# Nanobody mutations against a CENP-V/GFA domain-containing protein

The target is a CENP-V/GFA domain-containing protein from Devosiaceae.

Target sequence: MPTLSLDETANCACGAVSLRIEGPVLSMLVCSCLDCRKATGTGHSAVILMSTDAVEISGDVKGHTRKAASGSEITRNFCPECGTPLFARTARAPLLALIPAGLFDNPDWFAPRQAIFSRTHLQWDTLNEALPQYDTYRDTGGF

Starting nanobody, numbered sequentially: QVQLVESGGGLVQPGRSLRLSCAASGYTIRNYDVAWYRQAPGKQRELVASIITLVGTNYADSVKGRFTISRDNGKNTVYLQMNSLKPEDTAVYYCNVGYSNYWGQGTQVTVSS

The predicted pose of the binder on its target:
């Protein structure tokens, strides 16, 4: 196949919410913007992009919506029982979902080709040095 | 049948231009990351240019200002416009859609006086 397609299932930490992804991976991103650092509590986010049609949720999720630095609203959904982040949606691309790669037990398929927003990259946050680094003017504190 | 086909390569003199095409069939490339890579003899395959969904376009330093990646979703095709070609640009050029391990035959670009 000329594209990567996944069929993977993950649970939040407490088991109350299950997320299944089935379909093609549109993008893989490592982002060091401030919004992504606050959303993850670490130096960067690591997400895949898929169509919302490729994502199936079982269980109750809670969303929090804020305006990203891009000016678009982003909604980050998490398990209300344990706080595990599950997926995000941006108003800028309403048919796409952003899914943390670390949500899955064995995300060996996660192979981003570049890191973005390196202008806010933290010195202690070591990224793979072979990844091309980009400084994009979509200063996106997010998506 | 699902395919990616690169074309548009050739032998050109330094300073000339070529336009590479990558036509997809059997699926739509809309919303996928797309990229051009190249591989010269004895060298590793390197990223030349990409369009990253929600982010924008990116270029290797060696081609910035000379090469332009674009796509036409209506034609399901990715392009690489290569201006001011140099002998160092000689390589087989490959396109890639998404994050597949699939690599086609590529298209040869040779820049020689």
């Amino acid at each position: 196949m000329p594209t990567l397609s996944l069929d993977e299932t993950a649970n939040c930490a407490c088991g109350a919410v299950s997320l299944r992804i089935e379909g093609p991976v549109l993008s893989m991103l490592v982002c060091s913007c401030l919004d992504c650092r606050k959303a993850t509590g670490t130096g960067h986010s690591a997400v895949i992009l898929m169509s919302t049609d490729a994502v199936e949720i079982s269980g109750d999720v809670k969303g929090h919506t804020r305006k990203a630095a891009s000016g678009s609203e982003i909604t980050r959904n998490f398990c209300p029982e344990c706080g595990t982040p599950l997926f995000a949606r941006t108003a800028r691309a309403p048919l796409l979902a952003l899914i943390p790669a670390g949500l899955f037990d064995n995300p060996d398929w996660f192979a981003p080709r570049q890191a973005i927003f390196s202008r806010t990259h933290l010195q202690w946050d070591t990224l793979n040095e072979a990844l091309p680094q980009y400084d994009t003017y979509r200063d996106t504190g997010g998506f | 049948q699902v395919q990616l086909v690169e074309s548009g390569g050739g032998l050109v003199q330094p300073g000339r231009s070529l336009r590479l095409s990558c036509a997809a069939s059997g699926y739509t490339i809309r919303n996928y990351d797309v990229a051009w890579y190249r591989q010269a003899p004895g060298k590793q395959r390197e990223l030349v240019a990409s369009i990253i969904t929600l982010v924008g376009t990116n270029y290797a330093d060696s081609v910035k200002g000379r090469f332009t990646i674009s796509r036409d979703n209506g034609k399901n095709t990715v392009y690489l416009q290569m201006n001011s070609l140099k002998p160092e640009d000689t390589a087989v050029y490959y396109c890639n859609v998404g994050y597949s391990n699939y690599w086609g035959q590529g298209t040869q670009v040779t820049v020689s006086s």

All structures and binding outcomes here are computed predictions, not experimental measurements.

## Glycine 98 to asparagine

Problem: The binder's Gly98, in CDR3, hydrogen-bonds through its backbone to target Arg113. What does asparagine do here?

Solution: The modelled interaction gets much weaker, so the start remains the working design. Asn98 reaches target Thr3 and Val25, but both it and binder Tyr37 lose hydrogen bonds to Arg113. The added side chain probably displaces the loop.

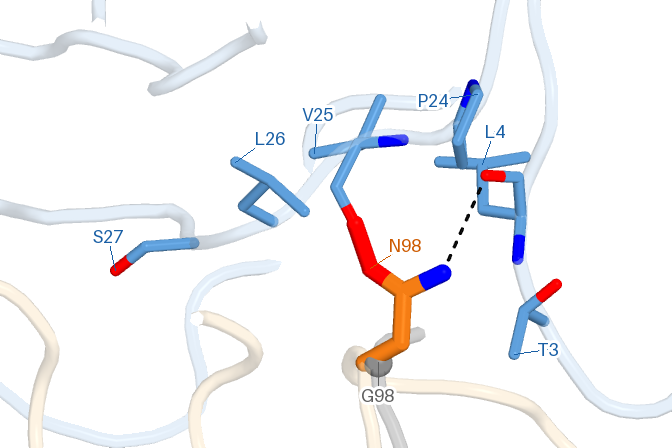
Glycine 98 to asparagine near target Thr3 and Val25, with the old side chain gray, the new orange and the target blue. Here and below, any dashes link polar atoms that lie close in one sampled model; the text goes by what most predictions agree on, which may be fewer bonds.

## Tyrosine 27 to serine, tyrosine 99 to methionine

Problem: Binder Tyr27 (CDR1) touches target Pro2 and Thr3, while Tyr99 (CDR3) meets target Leu4, Ser27, Met28 and Arg113. What follows from replacing both rings?

Solution: Predicted binding is essentially unchanged, and the working design stays. Ser27 makes no lasting contact, while Met99 retains target Leu4 and Met28. New contacts between the chains' N-termini may compensate.

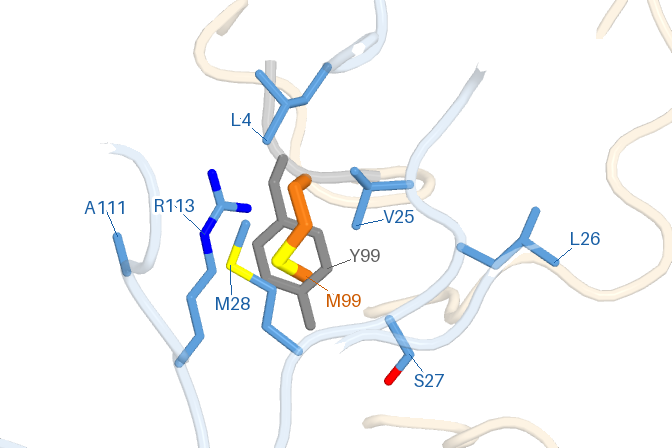
Tyrosine 99 to methionine near target Leu4, Met28 and Arg113.

## Asparagine 31 to glycine, valine 55 to isoleucine

Problem: Binder Asn31 (CDR1) grazes target Leu26 and Leu96, and Val55 (CDR2) rests against target Leu29 and Ile116. How does this variant fare?

Solution: Predicted binding is improved, making this the working design. Gly31 still brushes Leu26, and Ile55 keeps valine's partners. Isoleucine may fill that hydrophobic patch better, though neither mutation is tested alone.

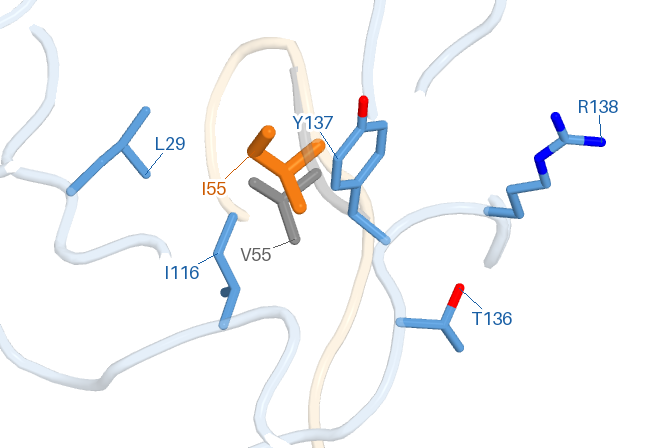
Valine 55 to isoleucine near target Leu29 and Ile116.

## Tyrosine 27 to lysine, serine 50 to alanine

Problem: Binder Tyr27 now has no stable contact, and Ser50 (CDR2) hydrogen-bonds to target Gln114. What happens when both change?

Solution: The calculation disfavors the pair, which is dropped. Neither new residue engages the target, so losing the serine's hydrogen bond is the likelier cause.

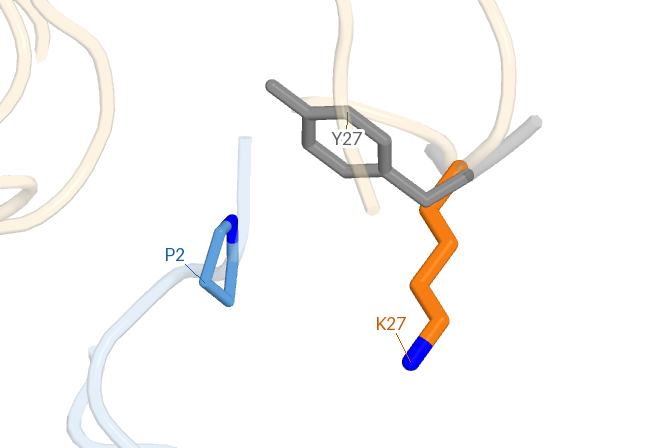
Tyrosine 27 to lysine near target Pro2.

## Leucine 54 to tryptophan, asparagine 96 to alanine

Problem: Binder Leu54 (CDR2) nestles among target Leu49, Ala93, Leu96 and Phe143, and Asn96 (CDR3) hydrogen-bonds to target Arg113. What do these mutations do?

Solution: They are predicted to diminish binding greatly and are discarded. No reliable bound arrangement emerges. Tryptophan could be too bulky, but this variant cannot separate that from the lost hydrogen bond.

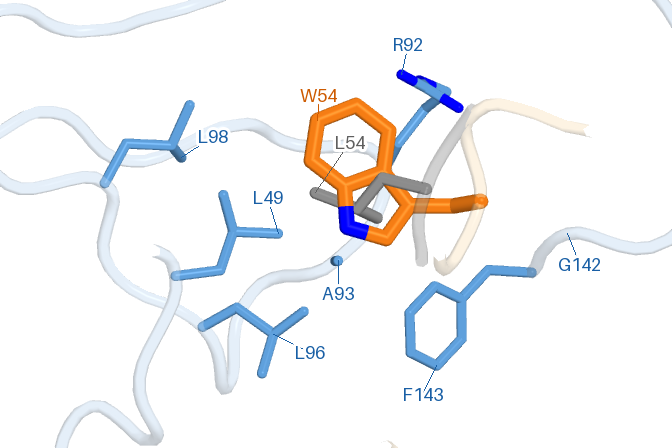
Leucine 54 to tryptophan, overlaid on the earlier design's pose, near target Leu49, Ala93 and Phe143.

## Leucine 54 to methionine, tyrosine 99 to isoleucine

Problem: Binder Leu54 occupies its hydrophobic patch, while Tyr99 contacts target Ser27, Met28 and Arg113 and makes backbone hydrogen bonds to Thr3 and Leu4. How do methionine and isoleucine compare?

Solution: Predicted binding is reduced, so the working design stands. Met54 keeps leucine's partners and adds target Thr90, whereas Ile99 touches only Ser27 and Met28. Lost anchoring in CDR3 may be responsible.

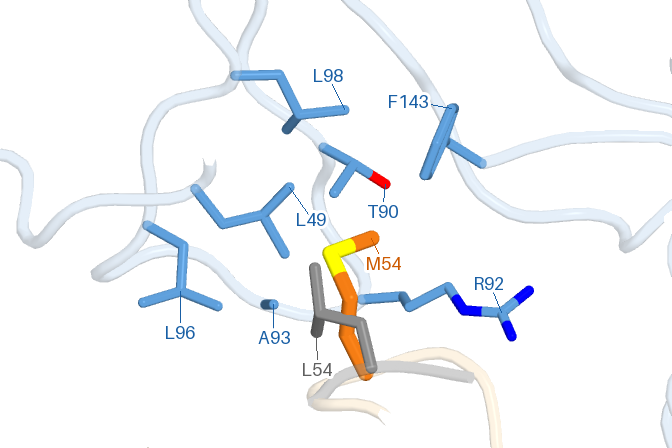
Leucine 54 to methionine near target Leu49, Thr90 and Phe143.

## Tyrosine 32 to glycine, isoleucine 51 to valine

Problem: Binder Tyr32 (CDR1) lies against target Thr3, Pro24 and Leu26, while Ile51 (CDR2) has no steady partner. What comes of shrinking both?

Solution: The modelled interaction gets far weaker, and neither mutation is kept. Gly32 only skims Leu26, and Val51 stays off the target. Removing the ring probably leaves a hydrophobic surface uncovered.

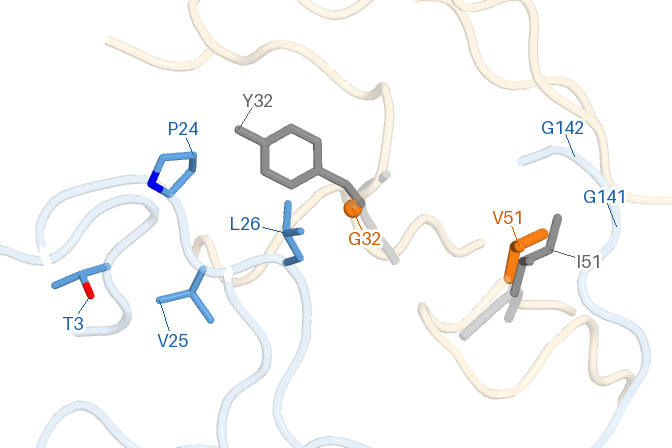
Tyrosine 32 to glycine and isoleucine 51 to valine, with target Thr3, Pro24 and Leu26.

## Tyrosine 32 to phenylalanine, isoleucine 51 to leucine

Problem: Binder Tyr32 covers target Thr3, Pro24 and Leu26, and Ile51 makes no contact. What is the effect of two conservative mutations?

Solution: The calculation strongly disfavors them, and both are dropped. The complex cannot be modelled with confidence, so contacts offer no explanation. The hydroxyl may matter, or leucine may disturb CDR2's shape.

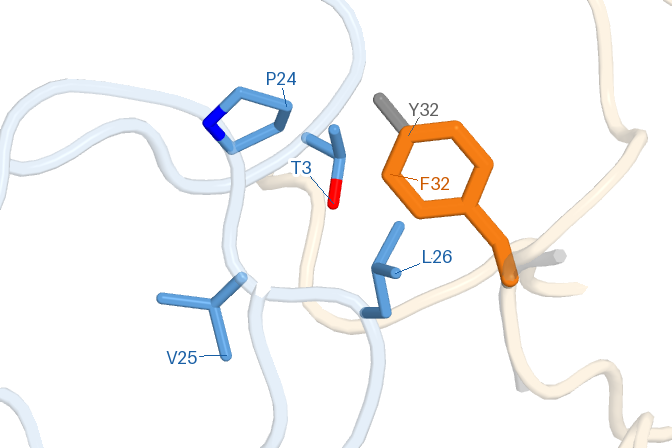
Tyrosine 32 to phenylalanine, overlaid on the earlier design's pose, near target Thr3, Pro24 and Leu26.

## Tyrosine 32 to histidine, isoleucine 51 to leucine

Problem: How does histidine do on the target surface that binder Tyr32 covers, with leucine again replacing the noncontacting Ile51?

Solution: Predicted binding is sharply reduced, leaving the working design in place. His32 keeps target Thr3 and Leu26 but misses Pro24, perhaps because its ring is smaller. Every variant at position 32 also changes position 51, so the cause remains uncertain.

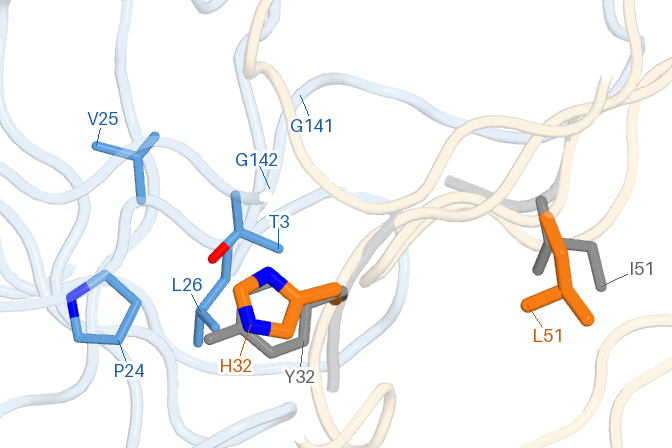
Tyrosine 32 to histidine and isoleucine 51 to leucine, with target Thr3, Pro24 and Leu26.

## Threonine 53 to methionine, isoleucine 55 to tryptophan

Problem: In CDR2, binder Thr53 touches target Leu49, and Ile55 touches target Leu29 and Ile116. What do larger side chains bring?

Solution: The modelled interaction gets much weaker, and the variant is set aside. Met53 adds target Leu26, Ser27 and Leu96, and Trp55 adds Tyr137, Gly142 and Phe143. Binder Leu54, however, loses target Leu96, suggesting crowding despite the extra contacts.

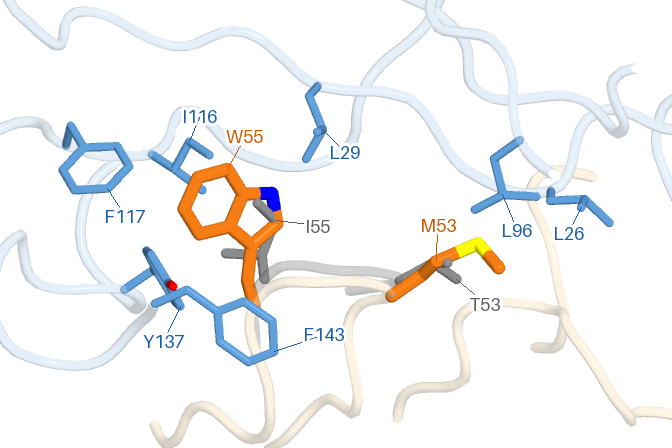
Threonine 53 to methionine and isoleucine 55 to tryptophan, near target Leu26, Leu29 and Phe143.

## Aspartate 33 to valine, tyrosine 99 to arginine

Problem: Binder Asp33 (CDR1) pairs backbones with target Leu26 and hydrogen-bonds to Ser27, while Tyr99 lies against target Met28 and Arg113. How does this pair of mutations fare?

Solution: It is strongly disfavored by the calculation and discarded. No dependable pose results. Valine's side chain cannot hydrogen-bond, and arginine may repel target Arg113, so either could contribute.

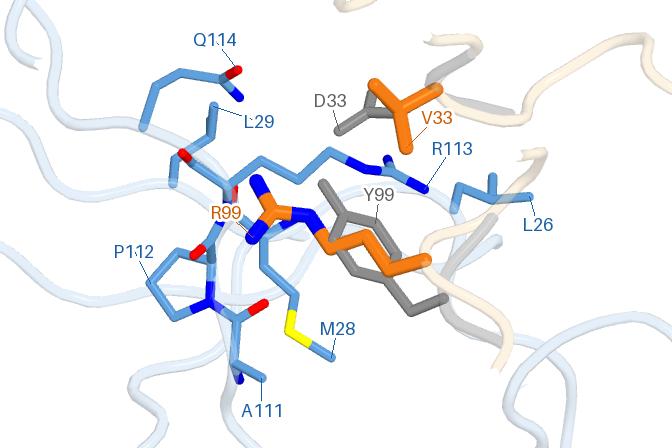
Aspartate 33 to valine and tyrosine 99 to arginine, overlaid on the earlier design's pose, near target Leu26, Met28 and Arg113.

## Threonine 53 to valine, asparagine 58 to valine

Problem: In CDR2, binder Thr53 meets target Leu49, and Asn58 meets target Tyr134. What do two valines do?

Solution: They are predicted to boost binding and join the working design. Val53 adds target Ser27, while Val58 adds Gln114 and Thr136. Compact nonpolar side chains probably bury more easily against leucine and tyrosine, though their separate contributions are unknown.

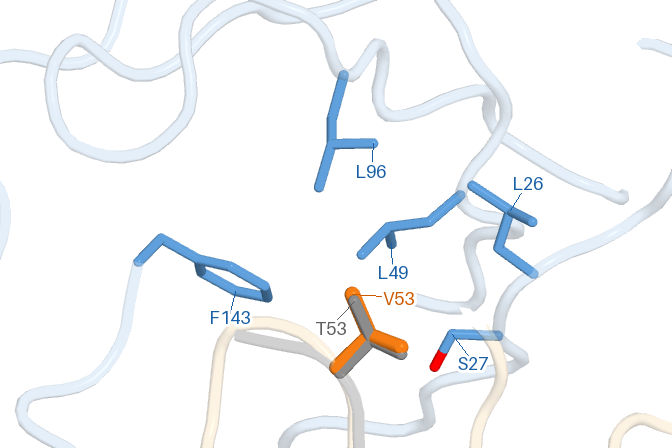
Threonine 53 to valine near target Ser27 and Leu49.

## Glycine 98 to alanine, serine 100 to arginine

Problem: Binder Gly98 hydrogen-bonds to target Arg113, and Ser100 (CDR3) touches target Pro2 and Thr3. What happens when both grow?

Solution: Predicted binding is reduced, and neither mutation is retained. Ala98 keeps the bond and touches Thr3, while Arg100 also reaches target Met1. Binder Tyr37 and Tyr99 lose hydrogen bonds to target Arg113 and Thr3 respectively, suggesting a shifted fit.

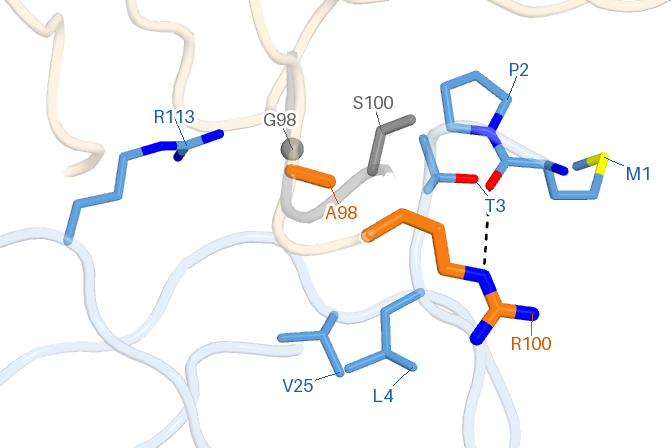
Glycine 98 to alanine and serine 100 to arginine, near target Met1, Thr3 and Arg113.

## Glycine 98 to glutamate, tyrosine 99 to tryptophan

Problem: Binder Gly98 and Tyr99 both contact target Arg113, and Tyr99 also hydrogen-bonds to target Met28. What do an acid and a larger ring do?

Solution: The modelled interaction gets far weaker, so the working design stays. Glu98 forms a salt bridge with Arg113, but Trp99 loses that arginine and the Met28 bond. Binder Ser50 and Val58 release target Gln114, so the added bulk may disrupt the surrounding interface.

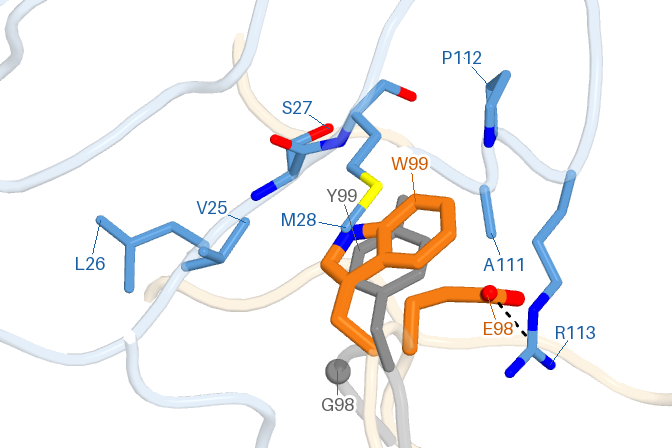
Glycine 98 to glutamate and tyrosine 99 to tryptophan, near target Met28, Ala111 and Arg113.

## Leucine 54 to methionine, tyrosine 99 to aspartate

Problem: Binder Leu54 now touches target Leu49, Thr90 and Ala93, while Tyr99 spans target Ser27, Met28 and Arg113. How do methionine and aspartate fare?

Solution: Predicted binding is greatly reduced, and both are dropped. Met54 gains hydrophobic contacts. Asp99 hydrogen-bonds to Met28 but no longer packs against it or Ser27. Methionine 54 does less badly alongside isoleucine 99 in an earlier background, suggesting that charge suits position 99 poorly.

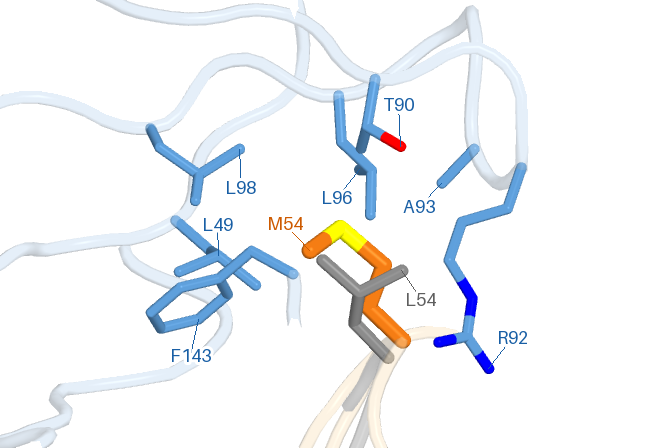
Leucine 54 to methionine near target Leu49, Leu96 and Phe143.

## Asparagine 96 to alanine

Problem: Binder Asn96 hydrogen-bonds to target Arg113. What does alanine do on its own?

Solution: The modelled interaction gets stronger, and this becomes the working design. Ala96 only grazes Arg113, perhaps leaving it room to settle among its other partners. In hindsight, tryptophan 54 is the likelier culprit in the earlier pairing.

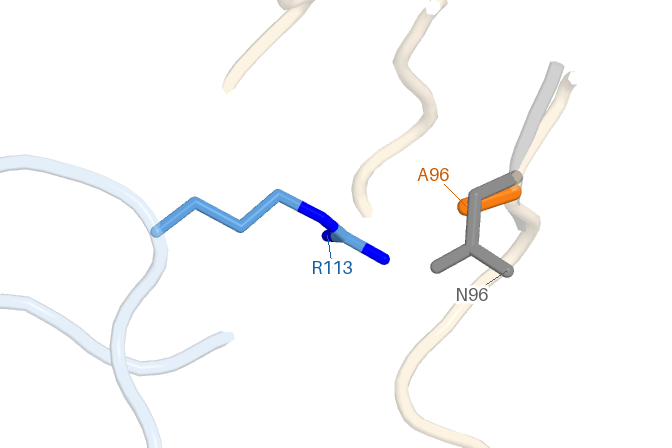
Asparagine 96 to alanine beside target Arg113.

## Glycine 98 to leucine, tyrosine 102 to leucine

Problem: In CDR3, binder Gly98 hydrogen-bonds to target Arg113, and Tyr102 touches target Met1. What do two leucines do?

Solution: They are predicted to diminish binding greatly and are not kept. Leu102 retains Met1, but Leu98 loses the backbone bond. As in the other variants at position 98, there seems to be little room for a side chain.

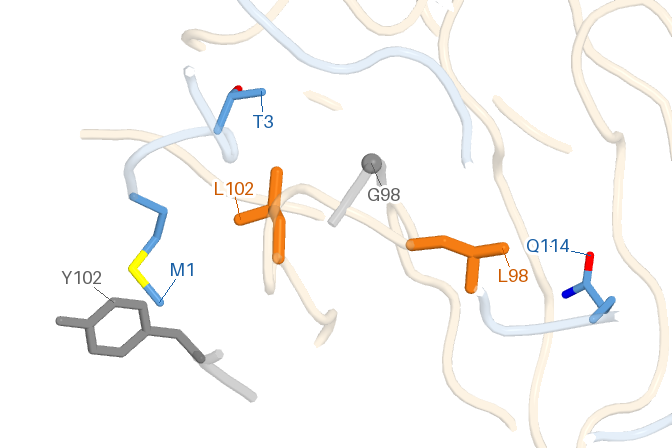
Glycine 98 to leucine and tyrosine 102 to leucine, near target Met1, Thr3 and Gln114.

## What this target wants from a binder

The best design carries Gly31, Val53, Ile55, Val58 and Ala96. Its modelled interface is confident, and its predicted binding is far better than the start's.

Final sequence: QVQLVESGGGLVQPGRSLRLSCAASGYTIRGYDVAWYRQAPGKQRELVASIIVLIGTVYADSVKGRFTISRDNGKNTVYLQMNSLKPEDTAVYYCAVGYSNYWGQGTQVTVSS

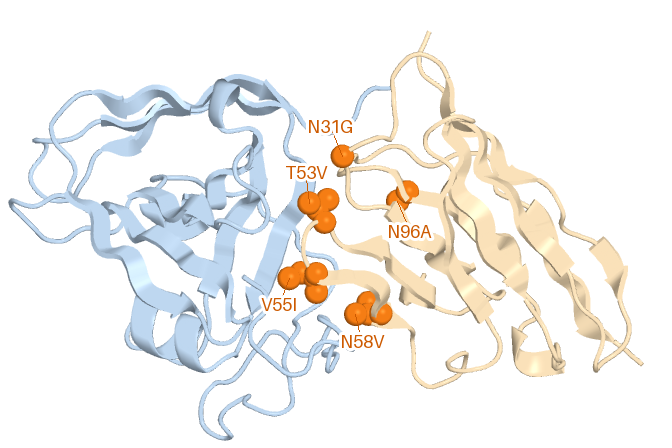
The final complex, with the target pale blue, the binder pale orange and mutated side chains as orange spheres.

Around target Arg113, the predictions favor small binder residues, Ala96 and Gly98, with Tyr37 and Tyr99 supplying packing and hydrogen bonds. Tyr99 also covers target Met28, where methionine appears tolerable.

Along target Pro24 to Ser27, they favor keeping binder Tyr32 and Asp33, although these change only in paired mutations. In CDR2, they favor retaining Ile51, with Ser50 bonding to target Gln114. Medium-sized nonpolar side chains suit the rest: Val53 and Leu54 against target Leu49, Ile55 against Ile116, and Val58 against Tyr134.

The calculation disfavors variants with extra bulk at binder positions 53 to 55, any tested side chain at 98, or a charge at 99. Extra contacts, even a salt bridge, do not ensure better predicted binding.